Target, histone H4: MARTKQTARKSTGGKAPRKQLATKAAQVHGAADPQAALPTVALREIRRYQKSTELLIRKLPFQRLVREIAQDFKTDLRFQSSAVMALQEASEAYLVGLFEDTNLCAIHAKRVTIMPKDIQLARRIRGERAMSGRGKGGKGLGKGGAKRHRKVLRDNIQGITKPAIRRLARRGGVKRISGLIYEETRGVLKVFLENVIRDAVTYTEHAKRKTVTAMDVVYALKRQGRTLYGFGG

Starting nanobody: EVQLVESGGGLVQPGGSLTLSCAASGFLLIFYDAAWYRQAPGKKRELVAYIYEDGRTAYMKSVKGRFTISRDNAKNSVYLQMNSLRAEDTAVYYCAALRRALRRLYWGQGTLVTVSS

Backbone model:
Amino acid sequence: MARTKQTARKSTGGKAPRKQLATKAAQVHGAADPQAALPTVALREIRRYQKSTELLIRKLPFQRLVREIAQDFKTDLRFQSSAVMALQEASEAYLVGLFEDTNLCAIHAKRVTIMPKDIQLARRIRGERAMSGRGKGGKGLGKGGAKRHRKVLRDNIQGITKPAIRRLARRGGVKRISGLIYEETRGVLKVFLENVIRDAVTYTEHAKRKTVTAMDVVYALKRQGRTLYGFGG
Amino acid sequence: EVQLVESGGGLVQPGGSLTLSCAASGFLLIFYDAAWYRQAPGKKRELVAYIYEDGRTAYMKSVKGRFTISRDNAKNSVYLQMNSLRAEDTAVYYCAALRRALRRLYWGQGTLVTVSS
Repeated sequence: MARTKQTARKSTGGKAPRKQLATKAAQVHGAADPQAALPTVALREIRRYQKSTELLIRKLPFQRLVREIAQDFKTDLRFQSSAVMALQEASEAYLVGLFEDTNLCAIHAKRVTIMPKDIQLARRIRGERAMSGRGKGGKGLGKGGAKRHRKVLRDNIQGITKPAIRRLARRGGVKRISGLIYEETRGVLKVFLENVIRDAVTYTEHAKRKTVTAMDVVYALKRQGRTLYGFGG
Repeated sequence: EVQLVESGGGLVQPGGSLTLSCAASGFLLIFYDAAWYRQAPGKKRELVAYIYEDGRTAYMKSVKGRFTISRDNAKNSVYLQMNSLRAEDTAVYYCAALRRALRRLYWGQGTLVTVSS
């Protein structure tokens, strides 16, 4: 079903997300519009969404990835199912938004195919910490990375499949991706998850709990958002 | 499974009040915008009230000042307080949850509100 809307060209991200982005930008830049007006445009956006129920990342592979990353920070840690759901919601939104920006970078360079350098530029413009080297997909590893070099890049990060990455990119308006995008995306996702999970586990430990809650994740995501807006925001 | 379940619909007199509730399960509403839509017989579904994930709200003109949408993220729920009800408010009311960044939309099955003497 989603395919009927992806024919909206590369402007898909510009049309619907641009409208949302403009709304969010106006909110950020201050004077809220009266907002009382129920815009016919919002109705149009909702109608378009009625045709998109596609899963992006499958739940079980994602859950395994979360648990693997968390084990590197603290053993015997458990997660509420809602905490894993919160991480997945955030991860999918982060990647789709990143692909939207990545697509704009490629378009600015007069290309229709996104490449790792477009992702890197988009992240730089967003103020995200530079990811040095995207080597063997393990480069974005935090502390646990050394332990994970063991084999294995077939580890649970590989459960984020090429089809899932293509779905995320298409949802972000991307028409074509370089074959190098798959490992770059996995690396970026892993860094994102490491940062959020690290903060969430810290909140869990501060509360003297062994189970990460959805609220621990929500608080961690708020910190991540402030870090991402670190330029004078 | 992912569900939105509405409740609180029923028969009410003109001028009366009603509170609709919508409980989400299988996903976290805190990440979603939420909305109430309604569809009267023979009419197209229309957006009644909208609440963003950050709490900002918007209303259709005919309900502004009479209806209030709210959310309780701890209860994974969204509500529609309907006051000063009129016959033209009679419709099936649908809860929706929207993840704009993902273009993901979930619908409830609807709850009937009838306003008549």

The site is mostly helical. It offers a hydrophobic patch around target I46 and Y49, and a helix on which acidic E89 and E92 lie among A86, A93 and V96, with R171 nearby. Numbering is sequential along each chain, without an antibody scheme. All structures and outcomes here are computed, and none has been confirmed by experiment.

Each mutant is compared with the baseline, the best design so far. Changes always refer to binder residues and are carried forward only where stated.

## Mutant 1

What does R100L do in CDR3?

Prediction: Predicted affinity holds level. Arginine's backbone hydrogen bond to target Y49 gives way to leucine packing against A42 and I46. The pose shifts and binder L98 loses target Y49, so gains and losses may cancel.

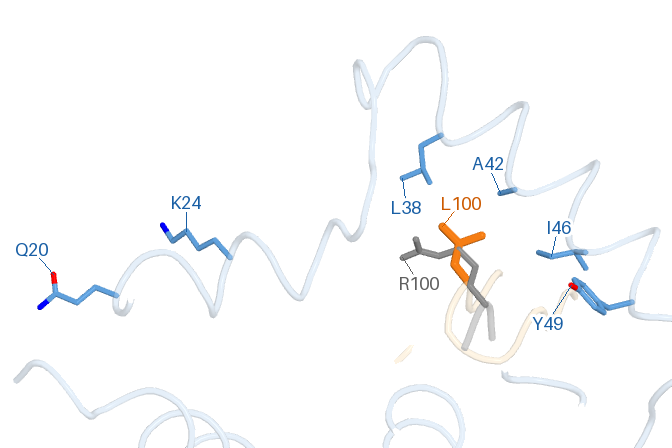
R100L, with the old side chain gray, the new one orange, and target residues including A42, I46 and Y49 blue. Each close-up shows one of several predicted models, with close polar atoms joined by dashes; the description keeps to bonds found in a majority of the models.

## Mutant 2

How does R103H in CDR3 fare?

Prediction: It roughly ties in silico. Histidine keeps the packing against target Y49 and R171, removes a positive charge near R48, and hydrogen-bonds to E100 and the R171 backbone. Binder R104 now approaches the like-charged target R171, possibly offsetting these benefits.

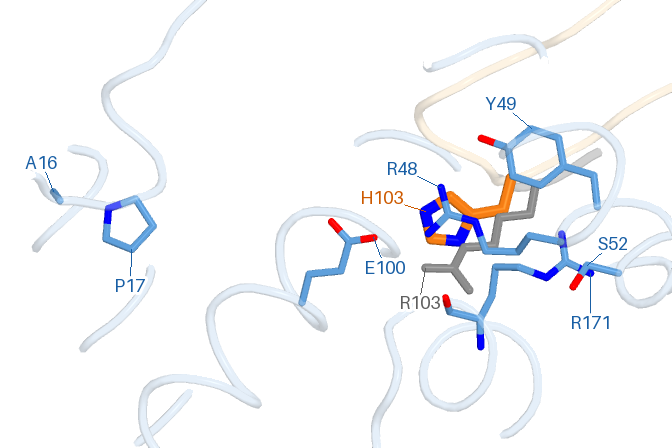
R103H with target R48, Y49, E100 and R171.

## Mutant 3

What follows from R99Y in CDR3?

Prediction: Predicted affinity falls. Arginine's salt bridge to target E89 is replaced by tyrosine packing against E89 and A93, while binder L28 and F31 lose some contact. Charge pairing seems to suit this position better than an aromatic ring.

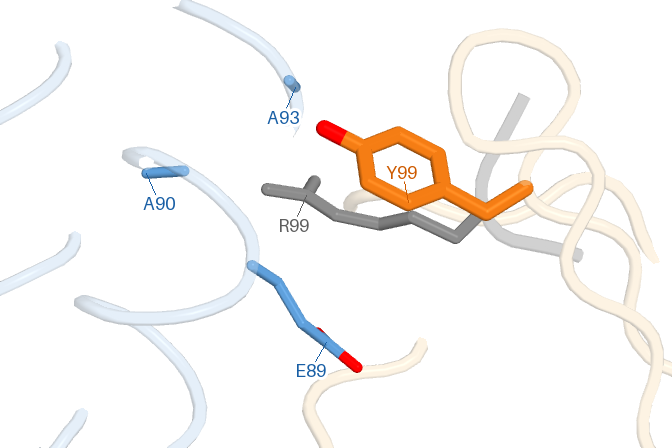
R99Y beside target E89, A90 and A93.

## Mutant 4

How does L28R in CDR1 compare?

Prediction: It comes out far behind in the prediction. Leucine rests against target S82 and A86, whereas the mutant cannot be placed reliably. These small, uncharged neighbours probably offer little compensation for burying a charge.

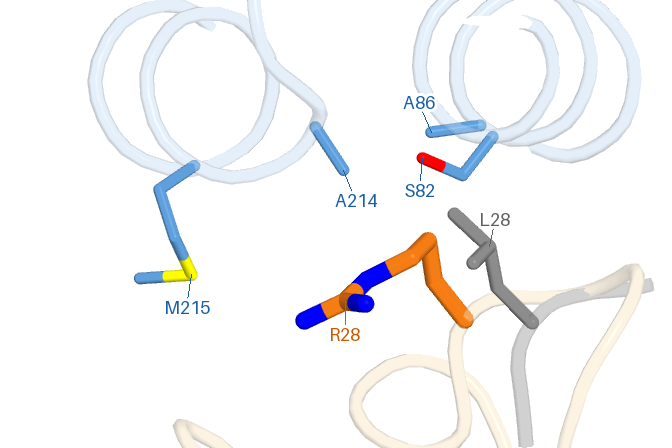
L28R near target S82, A86 and A214.

## Mutant 5

What is the effect of R100P in CDR3?

Prediction: Predicted affinity rises, and R100P joins the baseline. The backbone hydrogen bond to target Y49 disappears, and proline only grazes that residue. Contacts do not explain the gain, though proline's ring may hold the loop in a useful shape.

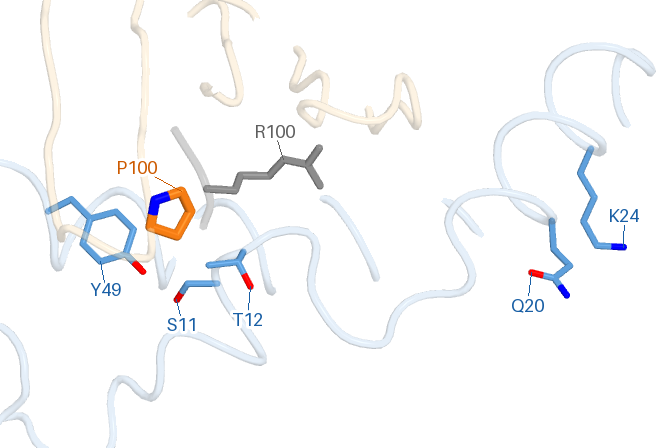
R100P with target Q20, K24 and Y49.

## Mutant 6

What happens with F27L+L98I, in CDR1 and CDR3?

Prediction: The pair outperforms the baseline in silico, and both changes are kept. In a shifted pose, I98 packs against target Y49, which leucine only brushed. Position 27 stays peripheral, skimming target M85 but no longer E89. The firmer hydrophobic contact may help, but neither change is tested alone.

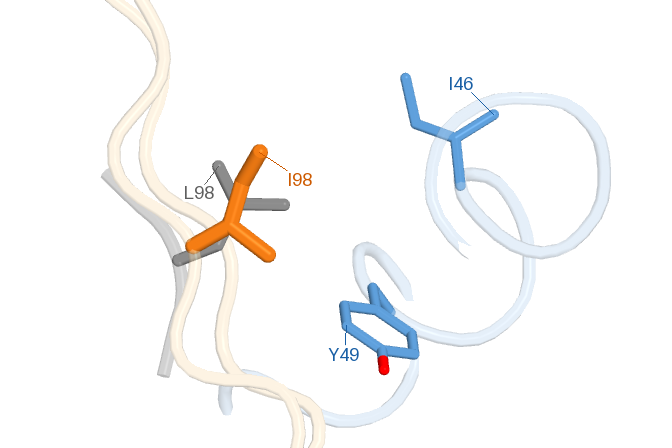
L98I beside target I46 and Y49.

## Mutant 7

Where does Y32K in CDR1 leave the design?

Prediction: The predicted loss is large. Tyrosine both lies against target E89 and hydrogen-bonds to it, while the lysine mutant has no dependable pose. An opposite charge apparently cannot replace the ring's shape and hydrogen-bond geometry.

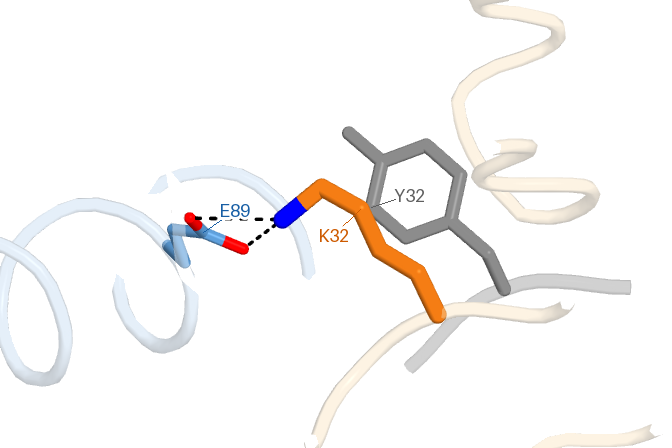
Y32K with target E89.

## Mutant 8

How does I51Y+R56Y in CDR2 perform?

Prediction: Predicted affinity decreases. Neither original residue contacts the target consistently. Afterwards Y51 still does not, while Y56 meets target K5 in a shifted pose. These contacts leave the loss unexplained.

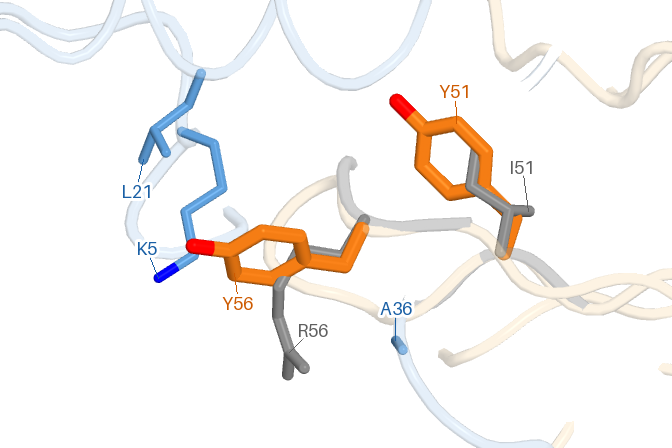
I51Y+R56Y with target K5, L21 and A36, the old binder overlaid on the new pose.

## Mutant 9

What comes of L28Q+G55S, in CDR1 and CDR2?

Prediction: It underperforms heavily in silico. Leucine's packing against target S82, M85 and A86 fades to glancing glutamine contacts as the pose moves. Position 55 has no stable contact in either form. Lost nonpolar packing is a plausible cause, although G55S could also contribute.

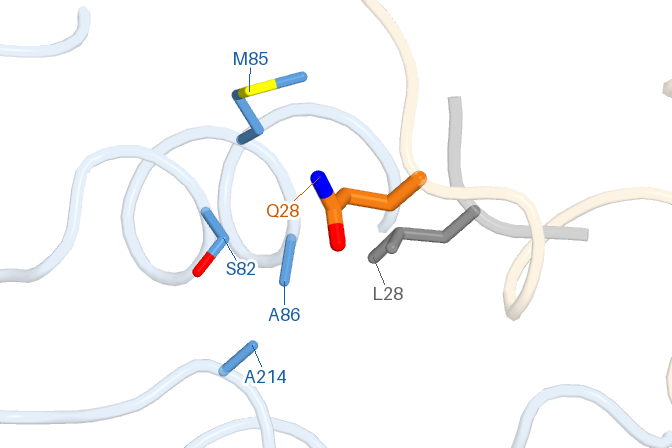
L28Q near target S82, M85 and A86.

## Mutant 10

What does R104L do in CDR3?

Prediction: Predicted affinity falls sharply. Arginine forms salt bridges with target E89 and E92, whereas leucine lies against S52 in an altered pose. The acidic pair appears to need a positive partner here.

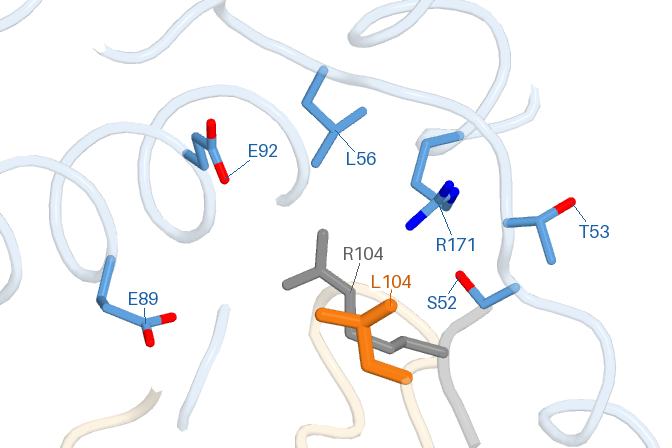
R104L with target S52, E89 and E92.

## Mutant 11

How does A101I in CDR3 compare?

Prediction: It comes out ahead in the prediction and enters the baseline. Alanine scarcely reaches target V96, but isoleucine packs against both A93 and V96 as the pose adjusts. The larger branched side chain probably covers this nonpolar helix face more fully.

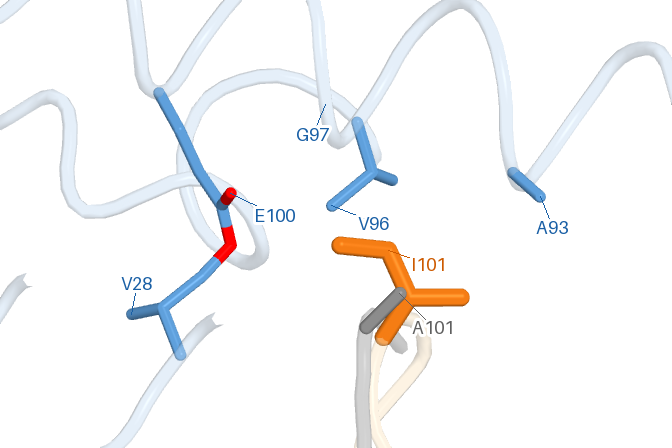
A101I beside target A93, V96 and G97.

## Mutant 12

What follows from L102A in CDR3?

Prediction: A large predicted loss results. Leucine packs against target E92 and V96, and its backbone hydrogen-bonds to R171. With alanine, the binder's placement becomes uncertain. Since alanine has the same backbone groups, the missing side-chain bulk is the likely cause.

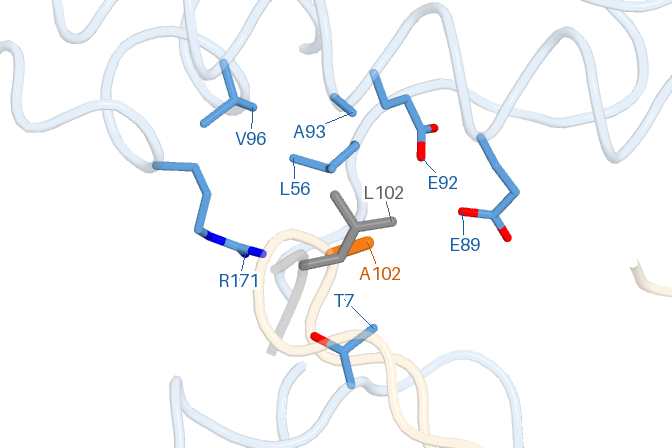
L102A with target E92, V96 and R171.

## Mutant 13

How does E53T+I101M, in CDR2 and CDR3, fare?

Prediction: Predicted affinity decreases steeply. Methionine retains isoleucine's contact with target A93 but loses V96, and position 53 makes no lasting contact before or after. A flexible chain may fit less well than a branched one, though its effect cannot be separated from that of E53T.

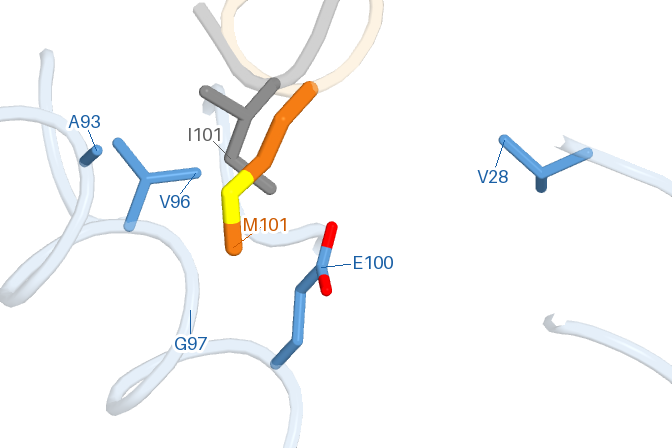
I101M near target A93 and V96.

## Mutant 14

What happens with L28W+P100L, in CDR1 and CDR3?

Prediction: The mutant lands far behind in the prediction. Tryptophan hydrogen-bonds to the target S82 backbone and packs against S82 and A214, giving up leucine's M85 and A86 contacts. L100 presses on target Y49, which proline only grazed. The pose shifts, and binder R99 loses its hydrogen bond to the target E89 backbone. Excess bulk, a looser loop or both could be responsible.

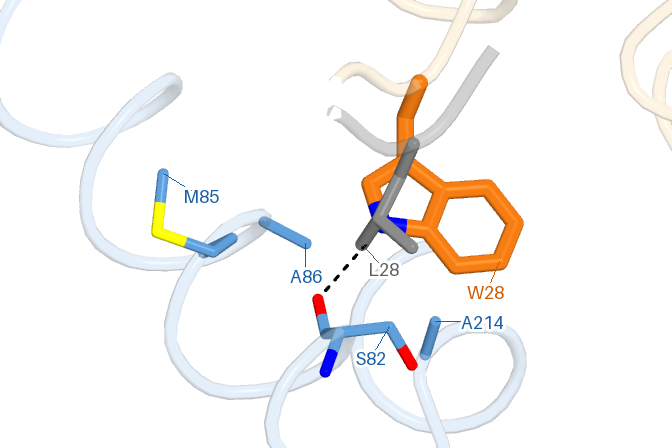
L28W with target S82, M85, A86 and A214.

## Mutant 15

What is the effect of I98Y+R103Y in CDR3?

Prediction: The pair underperforms in silico. In a shifted pose, position 98 keeps target Y49 but loses I46. Position 103 keeps target R171 but loses Y49 and a backbone hydrogen bond to S52. Either ring may fit poorly here.

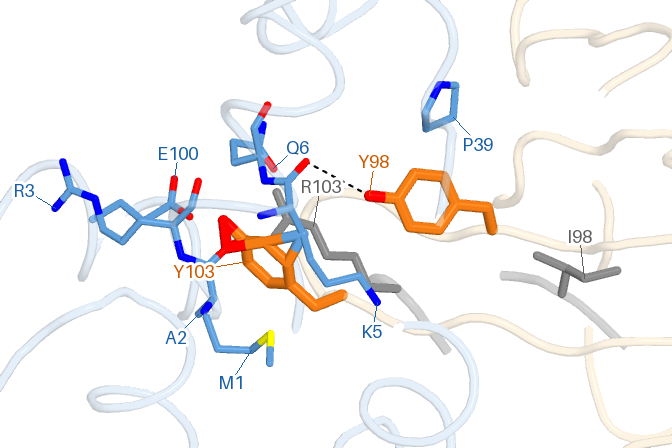
I98Y+R103Y with target residues including R3, K5, P39 and E100.

## Mutant 16

How does F31D in CDR1 perform?

Prediction: Predicted affinity falls a long way. Phenylalanine nestles against target A86, E89 and L221, while the aspartate mutant yields no trustworthy pose. Losing the ring and placing a negative charge near E89 probably both hurt.

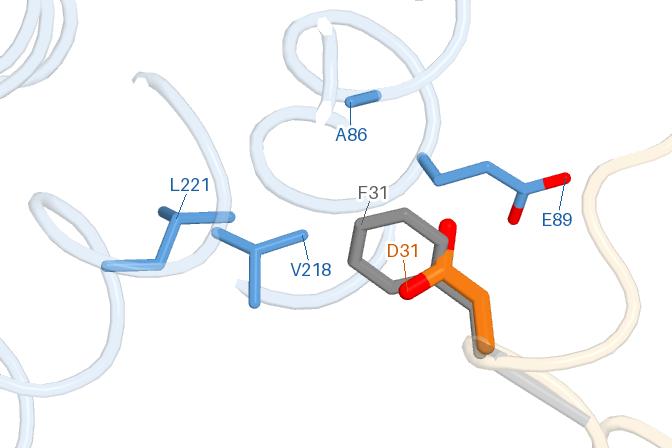
F31D overlaid on the earlier design's pose, with target A86, E89, V218 and L221.

## Mutant 17

What comes of Y59D in CDR2?

Prediction: Predicted affinity is about unchanged, and the baseline stands. The pose shifts, but neither residue engages the target steadily, which may explain the tolerance.

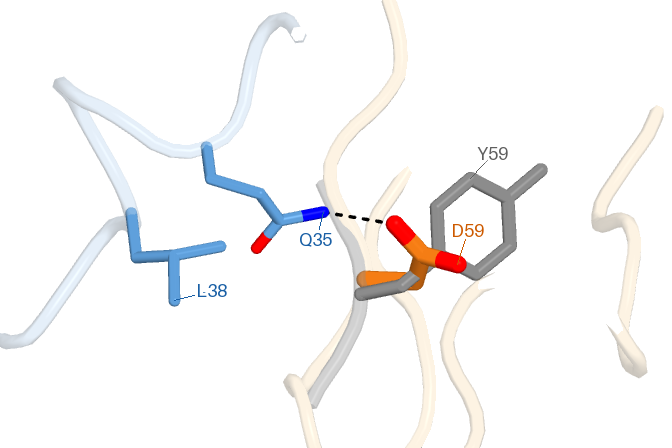
Y59D with target Q35 and L38, the old binder overlaid on the new pose.

## What the predictions favor

The best design carries F27L+L98I+R100P+A101I. It comes out far ahead of the start in the prediction, with a confidently modelled interface.

Final nanobody: EVQLVESGGGLVQPGGSLTLSCAASGLLLIFYDAAWYRQAPGKKRELVAYIYEDGRTAYMKSVKGRFTISRDNAKNSVYLQMNSLRAEDTAVYYCAAIRPILRRLYWGQGTLVTVSS

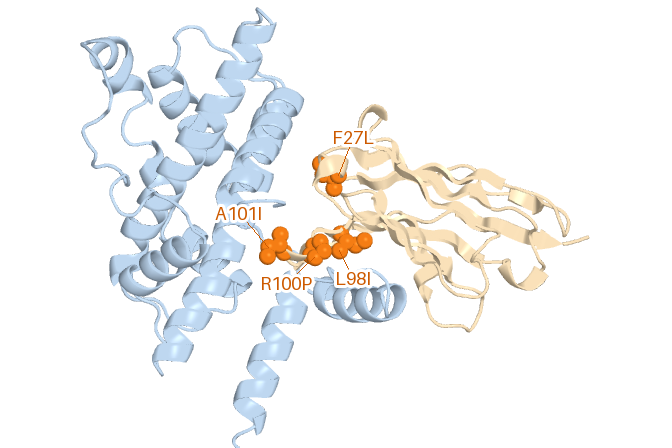
The whole final complex, with the target pale blue, the binder pale orange and side chains that differ from the start as orange spheres.

The predictions favor binder arginines at 99 and 104 facing target E89, with R104 also reaching E92. Around these charges they favor close packing by binder L28, F31 and L102, with Y32 supplying both a ring and a hydrogen bond. Isoleucine suits position 101, against target A93 and V96, and proline is the preferred residue among those tried at 100. Binder I98, which improved the prediction together with F27L, joins L105 on the target's I46 and Y49 patch.

The predictions disfavor removing the salt bridges, introducing charge at 28, 31 or 32, and trimming L102. Paired changes also suggest caution with glutamine or tryptophan at 28, methionine at 101, and tyrosines at 51, 56, 98 and 103. Overall, the modelled target prefers well-fitted hydrophobic side chains surrounding precisely placed positive charges.